The target is a bacterial protein containing a response regulatory domain, and the sequence used here may cover only that domain. The site lies along its C-terminal helix and tail and extends over neighbouring loops, offering both hydrophobic side chains and exposed backbone.

Target sequence: MEKKQAPLHALVLDADPALSRRVAHSLSEKDYMVVTASSKEEALNMLKAQSIQLAVLGNPTKDGSCFDLLKDFVKTSPLTSLILISDAPGKEIHEKAEGFGILGHVSRSYSPEEIQKLLEKFERINQLL

The starting design was an 85-residue minibinder: MIKVKLENENGEVVTIEVSESLYEFLKNQLGGKYDPDDFEPVFVSEEDLVALHESGVVKRARVLAETEDGYYMLFQFYKNAKLLN

Predicted starting complex, target first:
């Protein structure tokens, strides 16, 4: 079949290793090939080094914000779809993030169902293409 | 809906029906010299996505936003994709 059944590649970035592991586990359960980064610089190098279809972006540092990542990610890899992990209010996410293009967002305490819903949306659109 | 004739990566000619929005986009992107690294957003319906899948011209795509009526998307086509209209 010419449309690939090859695994989707995902990148996870959050400064909190426990959150990164939880997100990576959720993606691996859906057969994504997952790489994790603990800094913005590491994540951008990964984007340059390989084809990544989906990036799940939390906080790049303990004090930093996922919003600080968006310009450089879009510039570095314009075709990587973005999900944000943020506790910011919905109005702030709309104002700061949606203009860069995001598939959606979840809180840092997201339920498995919330992330699963976004992954299913991504996979449905990807499968249509 | 507008009929467009496309040549895909395998040299196959496929006729699909697309919205006016997608038609104008395809004319702009594939009507002359295609630059696969120049990304322009376009609004498409789900029917447009199905049509593009059938055509075989899309290499990669990204969702920028979802609305009630469709999606704003970026597309990268295969370098040999052609609009034949």
């Amino acid at each position: 079949m010419e449309k690939k059944q090859a695994p989707l590649h995902a990148l996870v970035l959050d400064a909190d290793p426990a959150l990164s592991r939880r997100v990576a586990h959720s993606l691996s359960e859906k057969d994504y090939m997952v790489v994790t980064a603990s800094s913005k610089e590491e994540a951008l190098n990964m984007l340059k080094a390989q084809s990544i279809q989906l990036a799940v972006l939390g906080n790049p540092t303990k004090d930093g914000s996922c919003f600080d990542l968006l310009k450089d990610f879009v510039k570095t890899s314009p075709l990587t779809s973005l999900i944000l992990i943020s506790d910011a209010p919905g109005k702030e996410i709309h104002e700061k993030a949606e203009g860069f293009g995001i598939l959606g967002h979840v809180s840092r305490s997201y339920s498995p169902e919330e992330i699963q819903k976004l992954l299913e949306k991504f996979e449905r659109i990807n499968q249509l293409l | 809906m507008i009929k467009v004739k496309l040549e895909n990566e395998n040299g196959e000619v496929v006729t699909i029906e697309v919205s006016e929005s997608l038609y104008e986009f395809l004319k702009n992107q594939l009507g002359g010299k295609y630059d696969p690294d120049d990304f322009e957003p376009v609004f498409v319906s789900e029917e447009d996505l199905v049509a593009l899948h059938e055509s075989g011209v899309v290499k990669r795509a990204r969702v920028l936003a979802e609305t009630e009526d469709g999606y704003y998307m970026l597309f990268q086509f295969y370098k040999n994709a052609k609009l034949l209209n």

All structures and all changes in affinity described here, whatever their direction, were estimated by computation rather than measured.

At the start, the binder's second helix lay against target Leu128 and Leu129, its fourth and fifth strands spanned the surface from target Leu79 to Ile125, and one of its loops covered target Pro78. Each design was made from the best one so far, called the template, and compared with it.

The first design combined H53K and A61G. Binder His53, in the second helix, rested on target Leu128 and Leu129 and hydrogen-bonded to the latter's backbone, while Ala61, in the fourth strand, only grazed target Leu79 and Leu129. Predicted affinity increased, and this became the template. Lys53 stayed against Leu129 and bonded to the backbone of target Gln127, Gly61 remained peripheral, and binder Arg60 gained a hydrogen bond to target Ser51. The rearranged polar contacts may have helped, though neither mutation was tested alone.

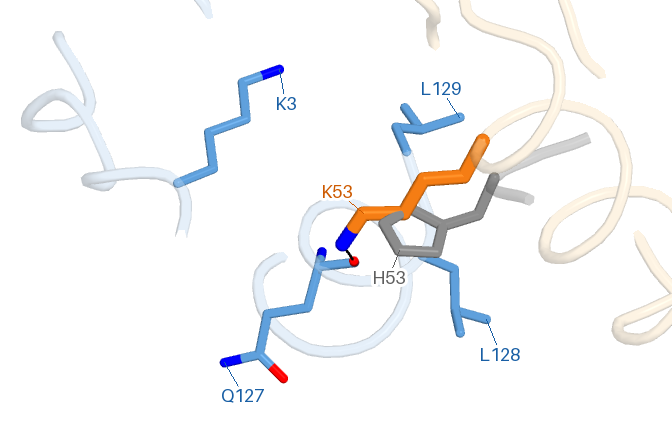
H53K beside target Gln127, Leu128 and Leu129, with the old side chain in gray, the new one in orange and target residues in blue. Throughout, dashed lines are the polar contacts of just the one model drawn; the text counts only contacts that most of the models share.

Next came R60L and M73F. In the fourth strand, Arg60 hydrogen-bonded to target Ser51 and the backbone of Ile52 and Leu79; in the fifth, Met73 touched target Leu129. The pair decreased predicted affinity. Phe73 reached both Ile125 and Leu129 on the target, but Leu60 kept only a nonpolar contact with Leu79. The extra packing probably could not repay the loss of arginine's hydrogen bonds.

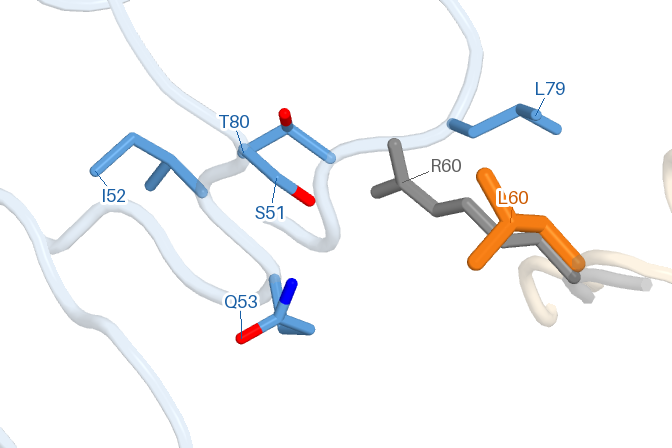
R60L with target Ser51, Ile52, Gln53 and Leu79.

L49H and V63M altered two hydrophobic contacts: Leu49 of the second helix against target Leu128, and Val63 of the fourth strand against target Leu103 and Ile125. Predicted affinity increased greatly, and both mutations were carried forward. His49 lay against Ile125 and Leu128 and hydrogen-bonded to the Ile125 backbone. Met63 contacted target Lys121 and Ile125, and the backbones of binder Met63 and Gly61 both bonded to target Asn126, although Lys53 lost its hold on target Gln127 and Leu129. Together the mutations seem to have seated the binder better on the target helix, adding directional bonds to a largely greasy contact.

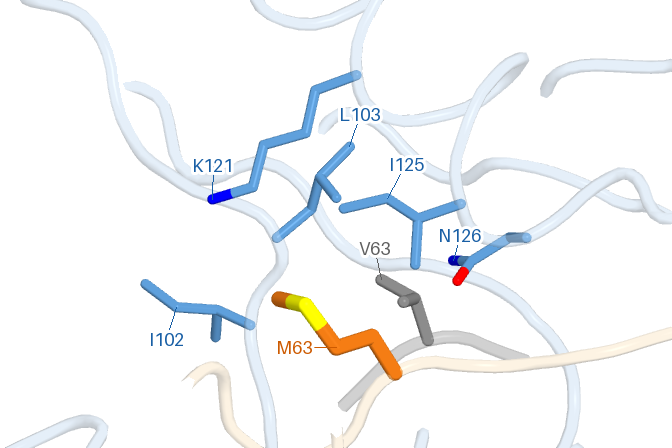
V63M among target Leu103, Lys121, Ile125 and Asn126.

F39M was paired with L52I. The binder's loop residue Phe39 covered target Pro78 and Leu79, whereas Leu52, in the second helix, just brushed target Leu128. The result was a decrease in predicted affinity. Met39 kept the same partners, but Ile52 had no lasting contact, and binder Leu74 came away from Leu79. A flexible methionine may cost more to immobilize, and β-branched isoleucine generally suits a helix less well than leucine.

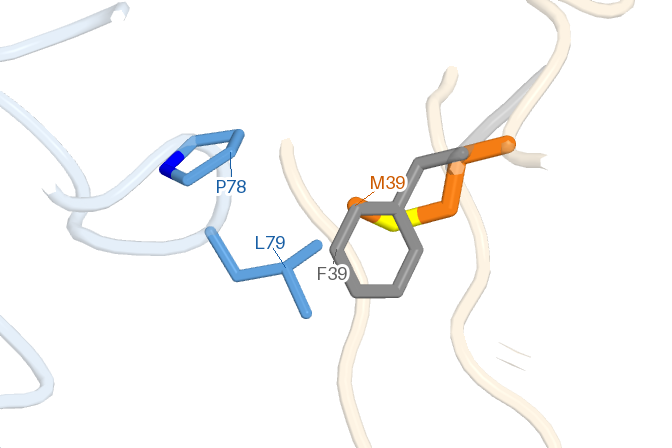
F39M next to target Pro78 and Leu79.

The following design carried R62D and M73S. Arg62 extended from the fourth strand to hydrogen-bond with the backbone of target Pro78, Thr80, Phe100 and Gly101, and Met73 now leaned on target Ile125. Predicted affinity decreased sharply, and the binder could not be placed reliably. Aspartate is short and cannot donate hydrogen bonds to backbone carbonyls, while serine offers little hydrophobic surface, so either change could have contributed.

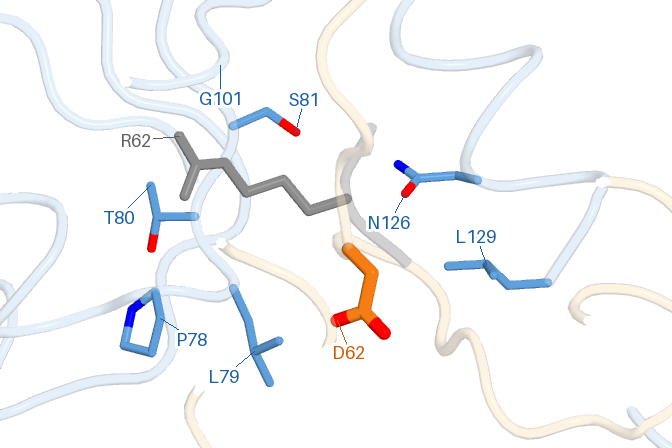
R62D with target Pro78, Leu79, Thr80 and Gly101.

L52F and F75L both concerned target Leu128, which binder Leu52 touched lightly and Phe75, in the fifth strand, more fully. Here predicted affinity decreased. Both new side chains settled on target Leu129 instead, and binder Arg60 and Leu74 lost contact with target Gln53 and Leu79, respectively. Moving the aromatic bulk from strand to helix may have disturbed the fit farther along the interface.

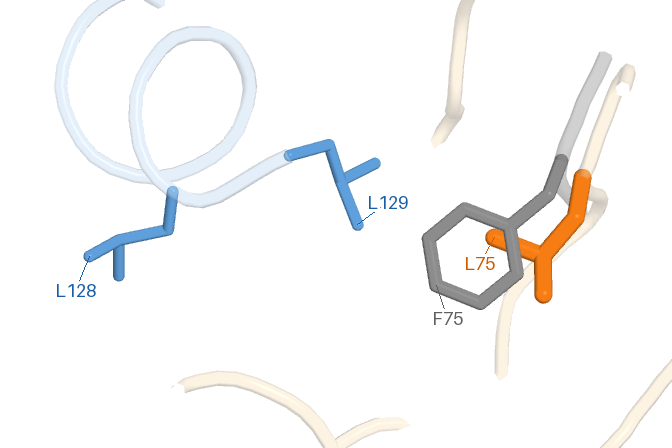
F75L beside target Leu128 and Leu129.

F39L and Q76E changed the loop phenylalanine lying over target Pro78 and Leu79 and a fifth-strand glutamine that also met Leu79. Predicted affinity increased, making this the new template. Leu39 and Glu76 kept their predecessors' partners, while binder Arg60 and Leu74 slipped off target Gln53 and Leu79. The contacts do not explain the gain. Those same losses had accompanied a decrease in the previous design, so they are a poor guide by themselves.

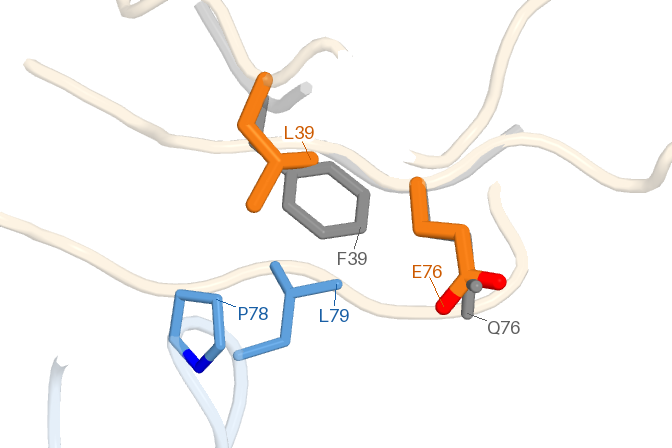
F39L and Q76E around target Pro78 and Leu79.

In a design with L39V and M73Y, the residues replaced were the leucine on target Pro78 and Leu79 and the methionine on target Ile125. A large decrease in predicted affinity followed, with no dependable bound arrangement. Valine may have been too short to cover the target loop, or the rigid tyrosine too bulky for the space methionine filled.

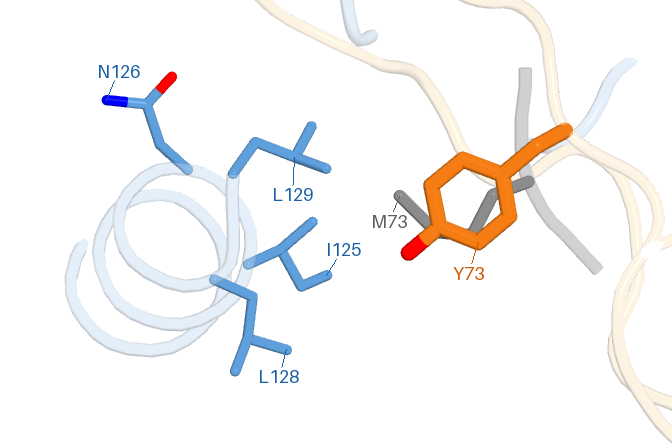
M73Y near target Ile125, Asn126, Leu128 and Leu129.

R62P and L64N both fell in the fourth strand, where Arg62 bonded to the backbone of the target's loops and Leu64 skimmed target Gly101. Predicted affinity decreased steeply, leaving the geometry of the complex uncertain. Proline has neither arginine's side-chain donors nor a backbone NH, so it probably removed the bonds to the target and may have distorted the strand too.

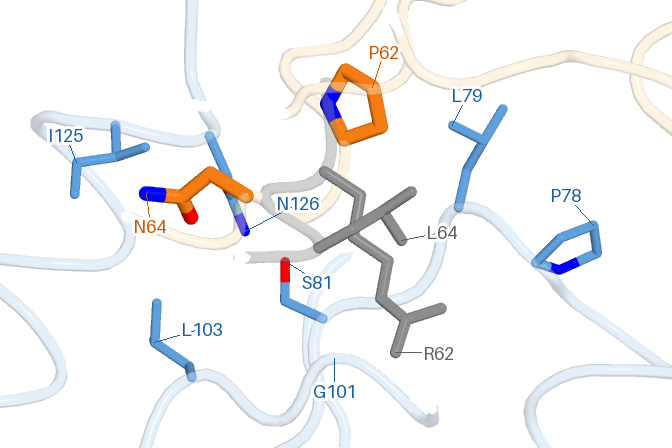
R62P and L64N, laid onto the template's pose, with target Pro78, Leu79, Gly101 and Leu103.

R62T and L74I replaced the same arginine and a leucine at the fringe of target Pro78 and Leu79. Again predicted affinity decreased greatly, and no trustworthy complex emerged. Threonine is comfortable in strands, which suggests that strand preference cannot substitute for arginine's reach and charge, although L74I may share the blame.

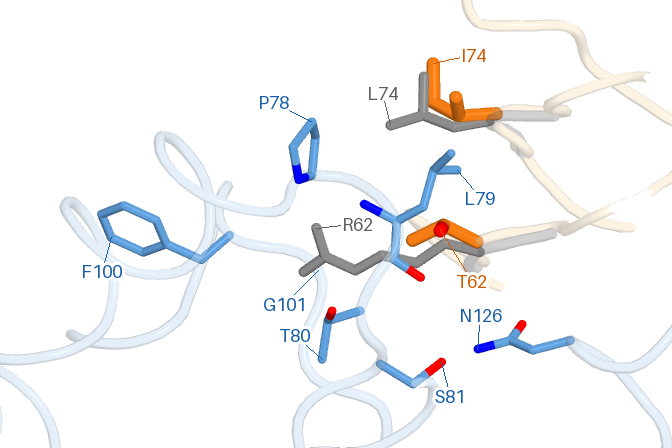
R62T and L74I, superposed on the template's pose, near target Pro78, Leu79, Thr80 and Phe100.

Further along the fourth strand came M63T and E66L. Met63 sat against target Ile125, and Glu66 formed a salt bridge with target Lys121. This design showed a large decrease in predicted affinity and had no well-defined position on the target. Leucine cannot pair with a lysine's charge, and threonine has less nonpolar reach than methionine, so the grip on the target helix plausibly suffered from both.

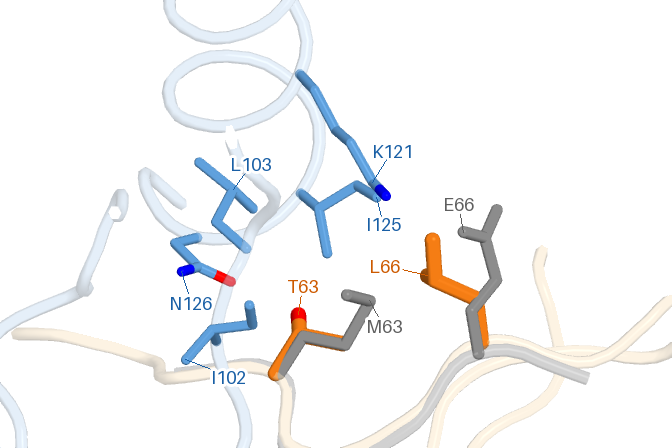
M63T and E66L, laid onto the template's pose, with target Lys121, Ile125 and Asn126.

R62Q and M73F revisited the arginine bonded to the target's loops and the methionine on target Ile125. Predicted affinity decreased markedly, and the new contacts could not be assigned. Glutamine can donate hydrogen bonds, but it is shorter than arginine and neutral. Since Phe73 had allowed a defined complex on an earlier template, losing the arginine is the likelier cause.

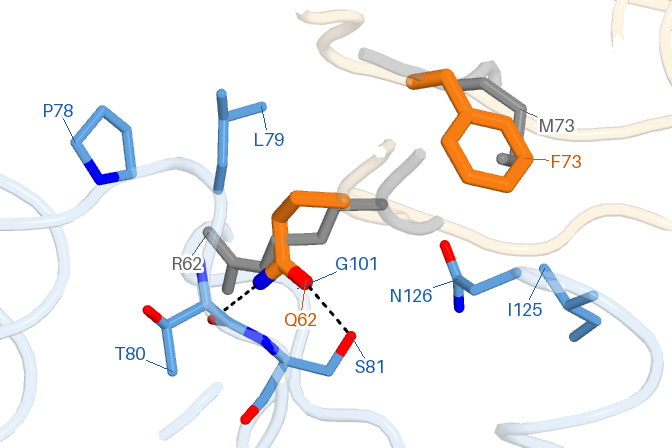
R62Q and M73F with target Pro78, Thr80, Gly101 and Ile125.

K59D and L64T changed fourth-strand residues in glancing contact with the target, Lys59 with Leu129 and Leu64 with Gly101. There was a decrease in predicted affinity. Both replacements stayed marginal, but binder Arg62 lost its bond to the backbone of target Thr80 and picked up contact with Ser81. The cost may therefore have been indirect, through a shift of the nearby arginine.

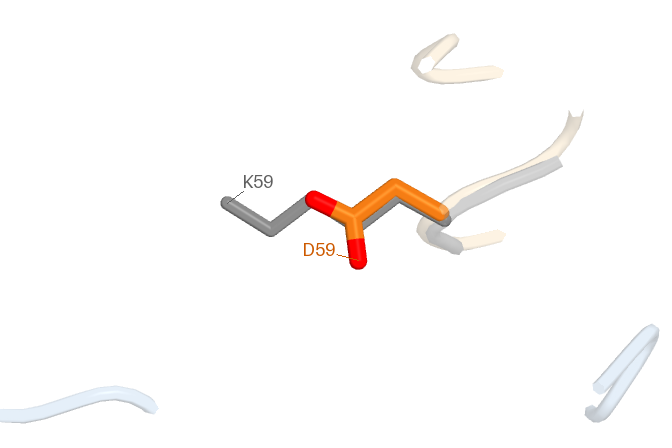
K59D, with no target residue near enough to be drawn.

R62D was then combined with F75M, exchanging the loop-binding arginine and the phenylalanine that rested on target Leu128. Predicted affinity decreased by a wide margin, without a credible binding mode. As before, a carboxylate probably made a poor partner for the target's backbone oxygens; the effect of Met75 could not be separated out.

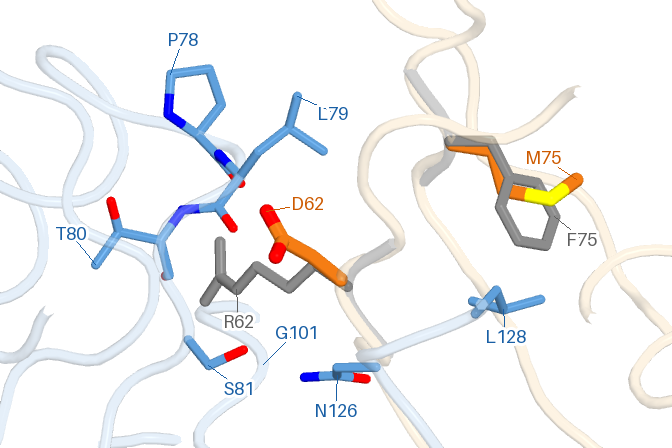
R62D and F75M, superposed on the template's pose, with target Pro78, Thr80, Gly101 and Leu128.

Another design introduced L39E and K53L. Leu39 covered target Pro78 and Leu79, and Lys53 now lay along target Leu128. The mutations greatly decreased predicted affinity and left the binder's placement unresolved. Holding a charged glutamate against a nonpolar patch would carry a desolvation cost, though losing the lysine may also have mattered.

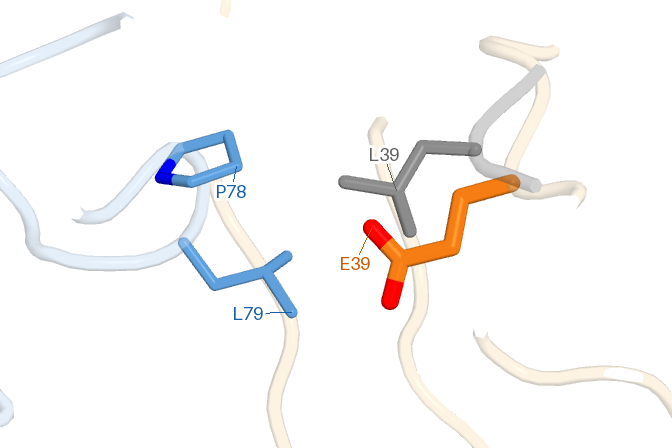
L39E, laid onto the template's pose, beside target Pro78 and Leu79.

H49F and K53M were both in the second helix, where His49 bonded to the backbone of target Ile125 and both residues touched target Leu128. Predicted affinity decreased strongly. Phe49 contacted target Arg124, Ile125 and Leu128, Met53 spread over Ile125, Leu128 and Leu129, and binder Glu46 formed a salt bridge with Arg124. However, the histidine's hydrogen bond vanished, as did the backbone bond from binder Gly61 to target Asn126 and the contact of Leu39 with target Pro78. Broader hydrophobic contact apparently did not replace well-placed hydrogen bonds.

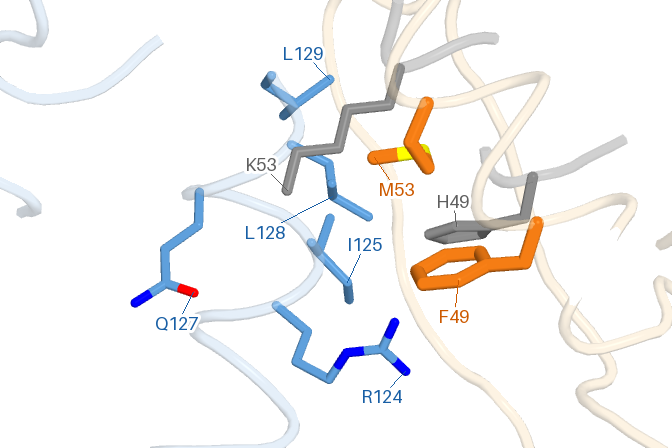
H49F and K53M against target Arg124, Ile125, Leu128 and Leu129.

L39Q and H49D altered the leucine over target Pro78 and Leu79 and the histidine on target Ile125 and Leu128. The decrease in predicted affinity was large, and the modelled complex was too uncertain to interpret. Aspartate cannot act as a donor in histidine's place, and glutamine is more polar than leucine, so both patches may have weakened.

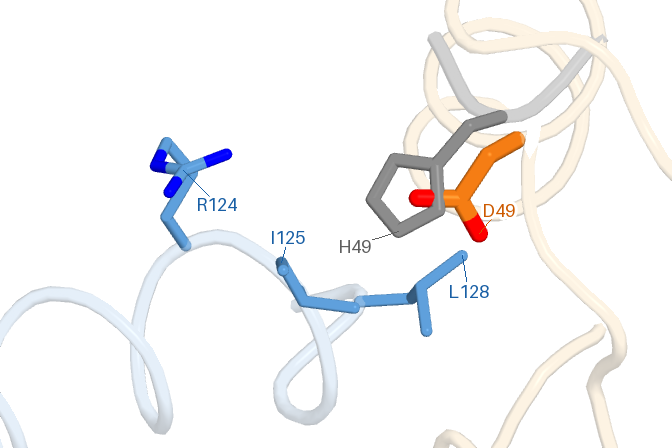
H49D, superposed on the template's pose, with target Arg124, Ile125 and Leu128.

L39V was also tried with L52K, changing the contact with target Pro78 and Leu79 along with the leucine at the edge of target Leu128. Predicted affinity decreased sharply, and no reliable arrangement was found. Both designs containing Val39 fared badly, consistent with a need for more reach there, but each carried a second mutation, in this case a charge near the target's hydrophobic tail.

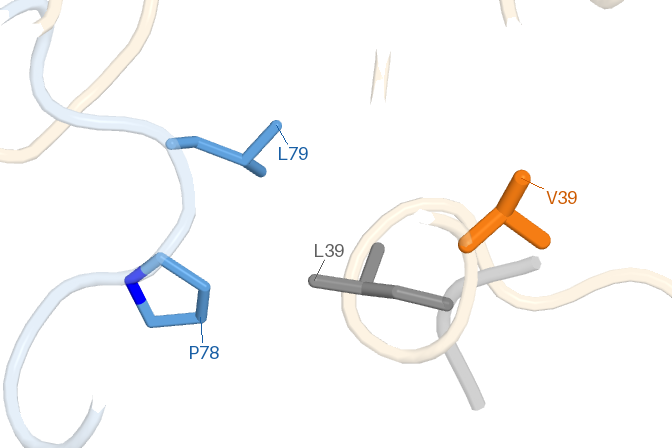
L39V, laid onto the template's pose, next to target Pro78 and Leu79.

Q29F and P36F replaced a glutamine in the binder's first helix and a proline in a loop, neither in sustained contact with the target. Predicted affinity decreased. The phenylalanines made no lasting contact either, so the interface offers no explanation; an effect on the binder's own fold is possible.

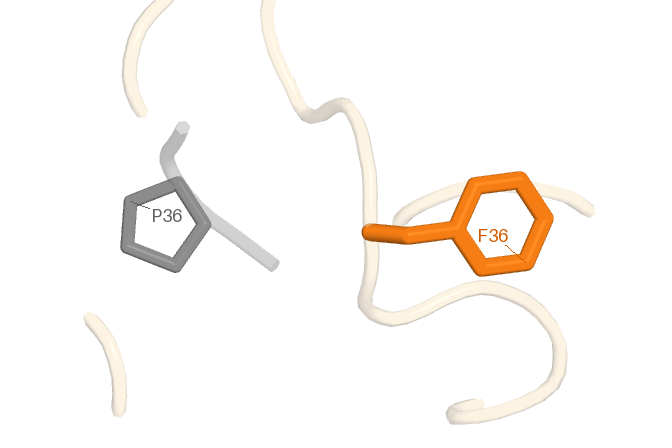
P36F, with the old binder laid onto the new pose and no target residue close enough to be drawn.

The best design overall was therefore the one made with F39L and Q76E, which also inherited H53K, A61G, L49H and V63M. Its predicted affinity was far above that of the starting design, and its interface was modelled with confidence.

Final sequence: MIKVKLENENGEVVTIEVSESLYEFLKNQLGGKYDPDDLEPVFVSEEDHVALKESGVVKRGRMLAETEDGYYMLFEFYKNAKLLN

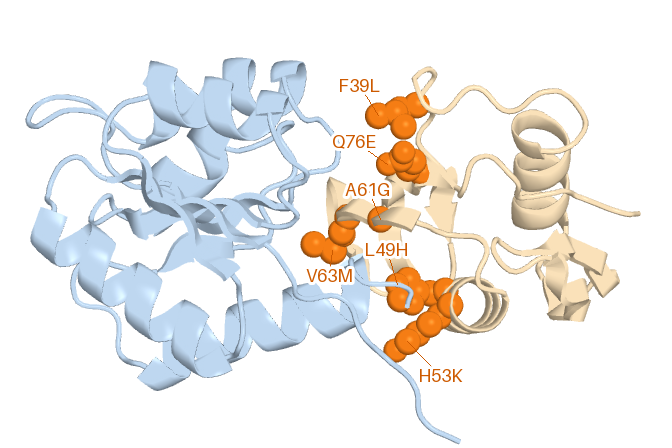
The whole final complex, with the target in pale blue, the binder in pale orange and the side chains that differ from the start as orange spheres.

Against this target, the predictions favor a binder that hydrogen-bonds to exposed backbone while covering the hydrophobic side chains around it. Because mutations came in pairs, the preference at any single position remains an inference. The most consistent is arginine at binder position 62, reaching the backbone of target Pro78, Thr80, Phe100 and Gly101. Binder Arg60 plays a similar role at target Ile52 and Leu79. Along the target helix, the favored arrangement has binder His49 bonded to the Ile125 backbone, the backbones of binder Gly61 and Met63 engaging Asn126, and binder Glu66 paired with Lys121.

For packing, the predictions favor leucine at binder position 39 over target Pro78 and Leu79, with Glu76 alongside, flexible methionines at 63 and 73 on target Ile125, and binder Lys53 and Phe75 on target Leu128. They argue against replacing either arginine, putting a short or polar side chain at 39, adding aromatic residues away from the interface, and trading a hydrogen bond or salt bridge for hydrophobic bulk alone.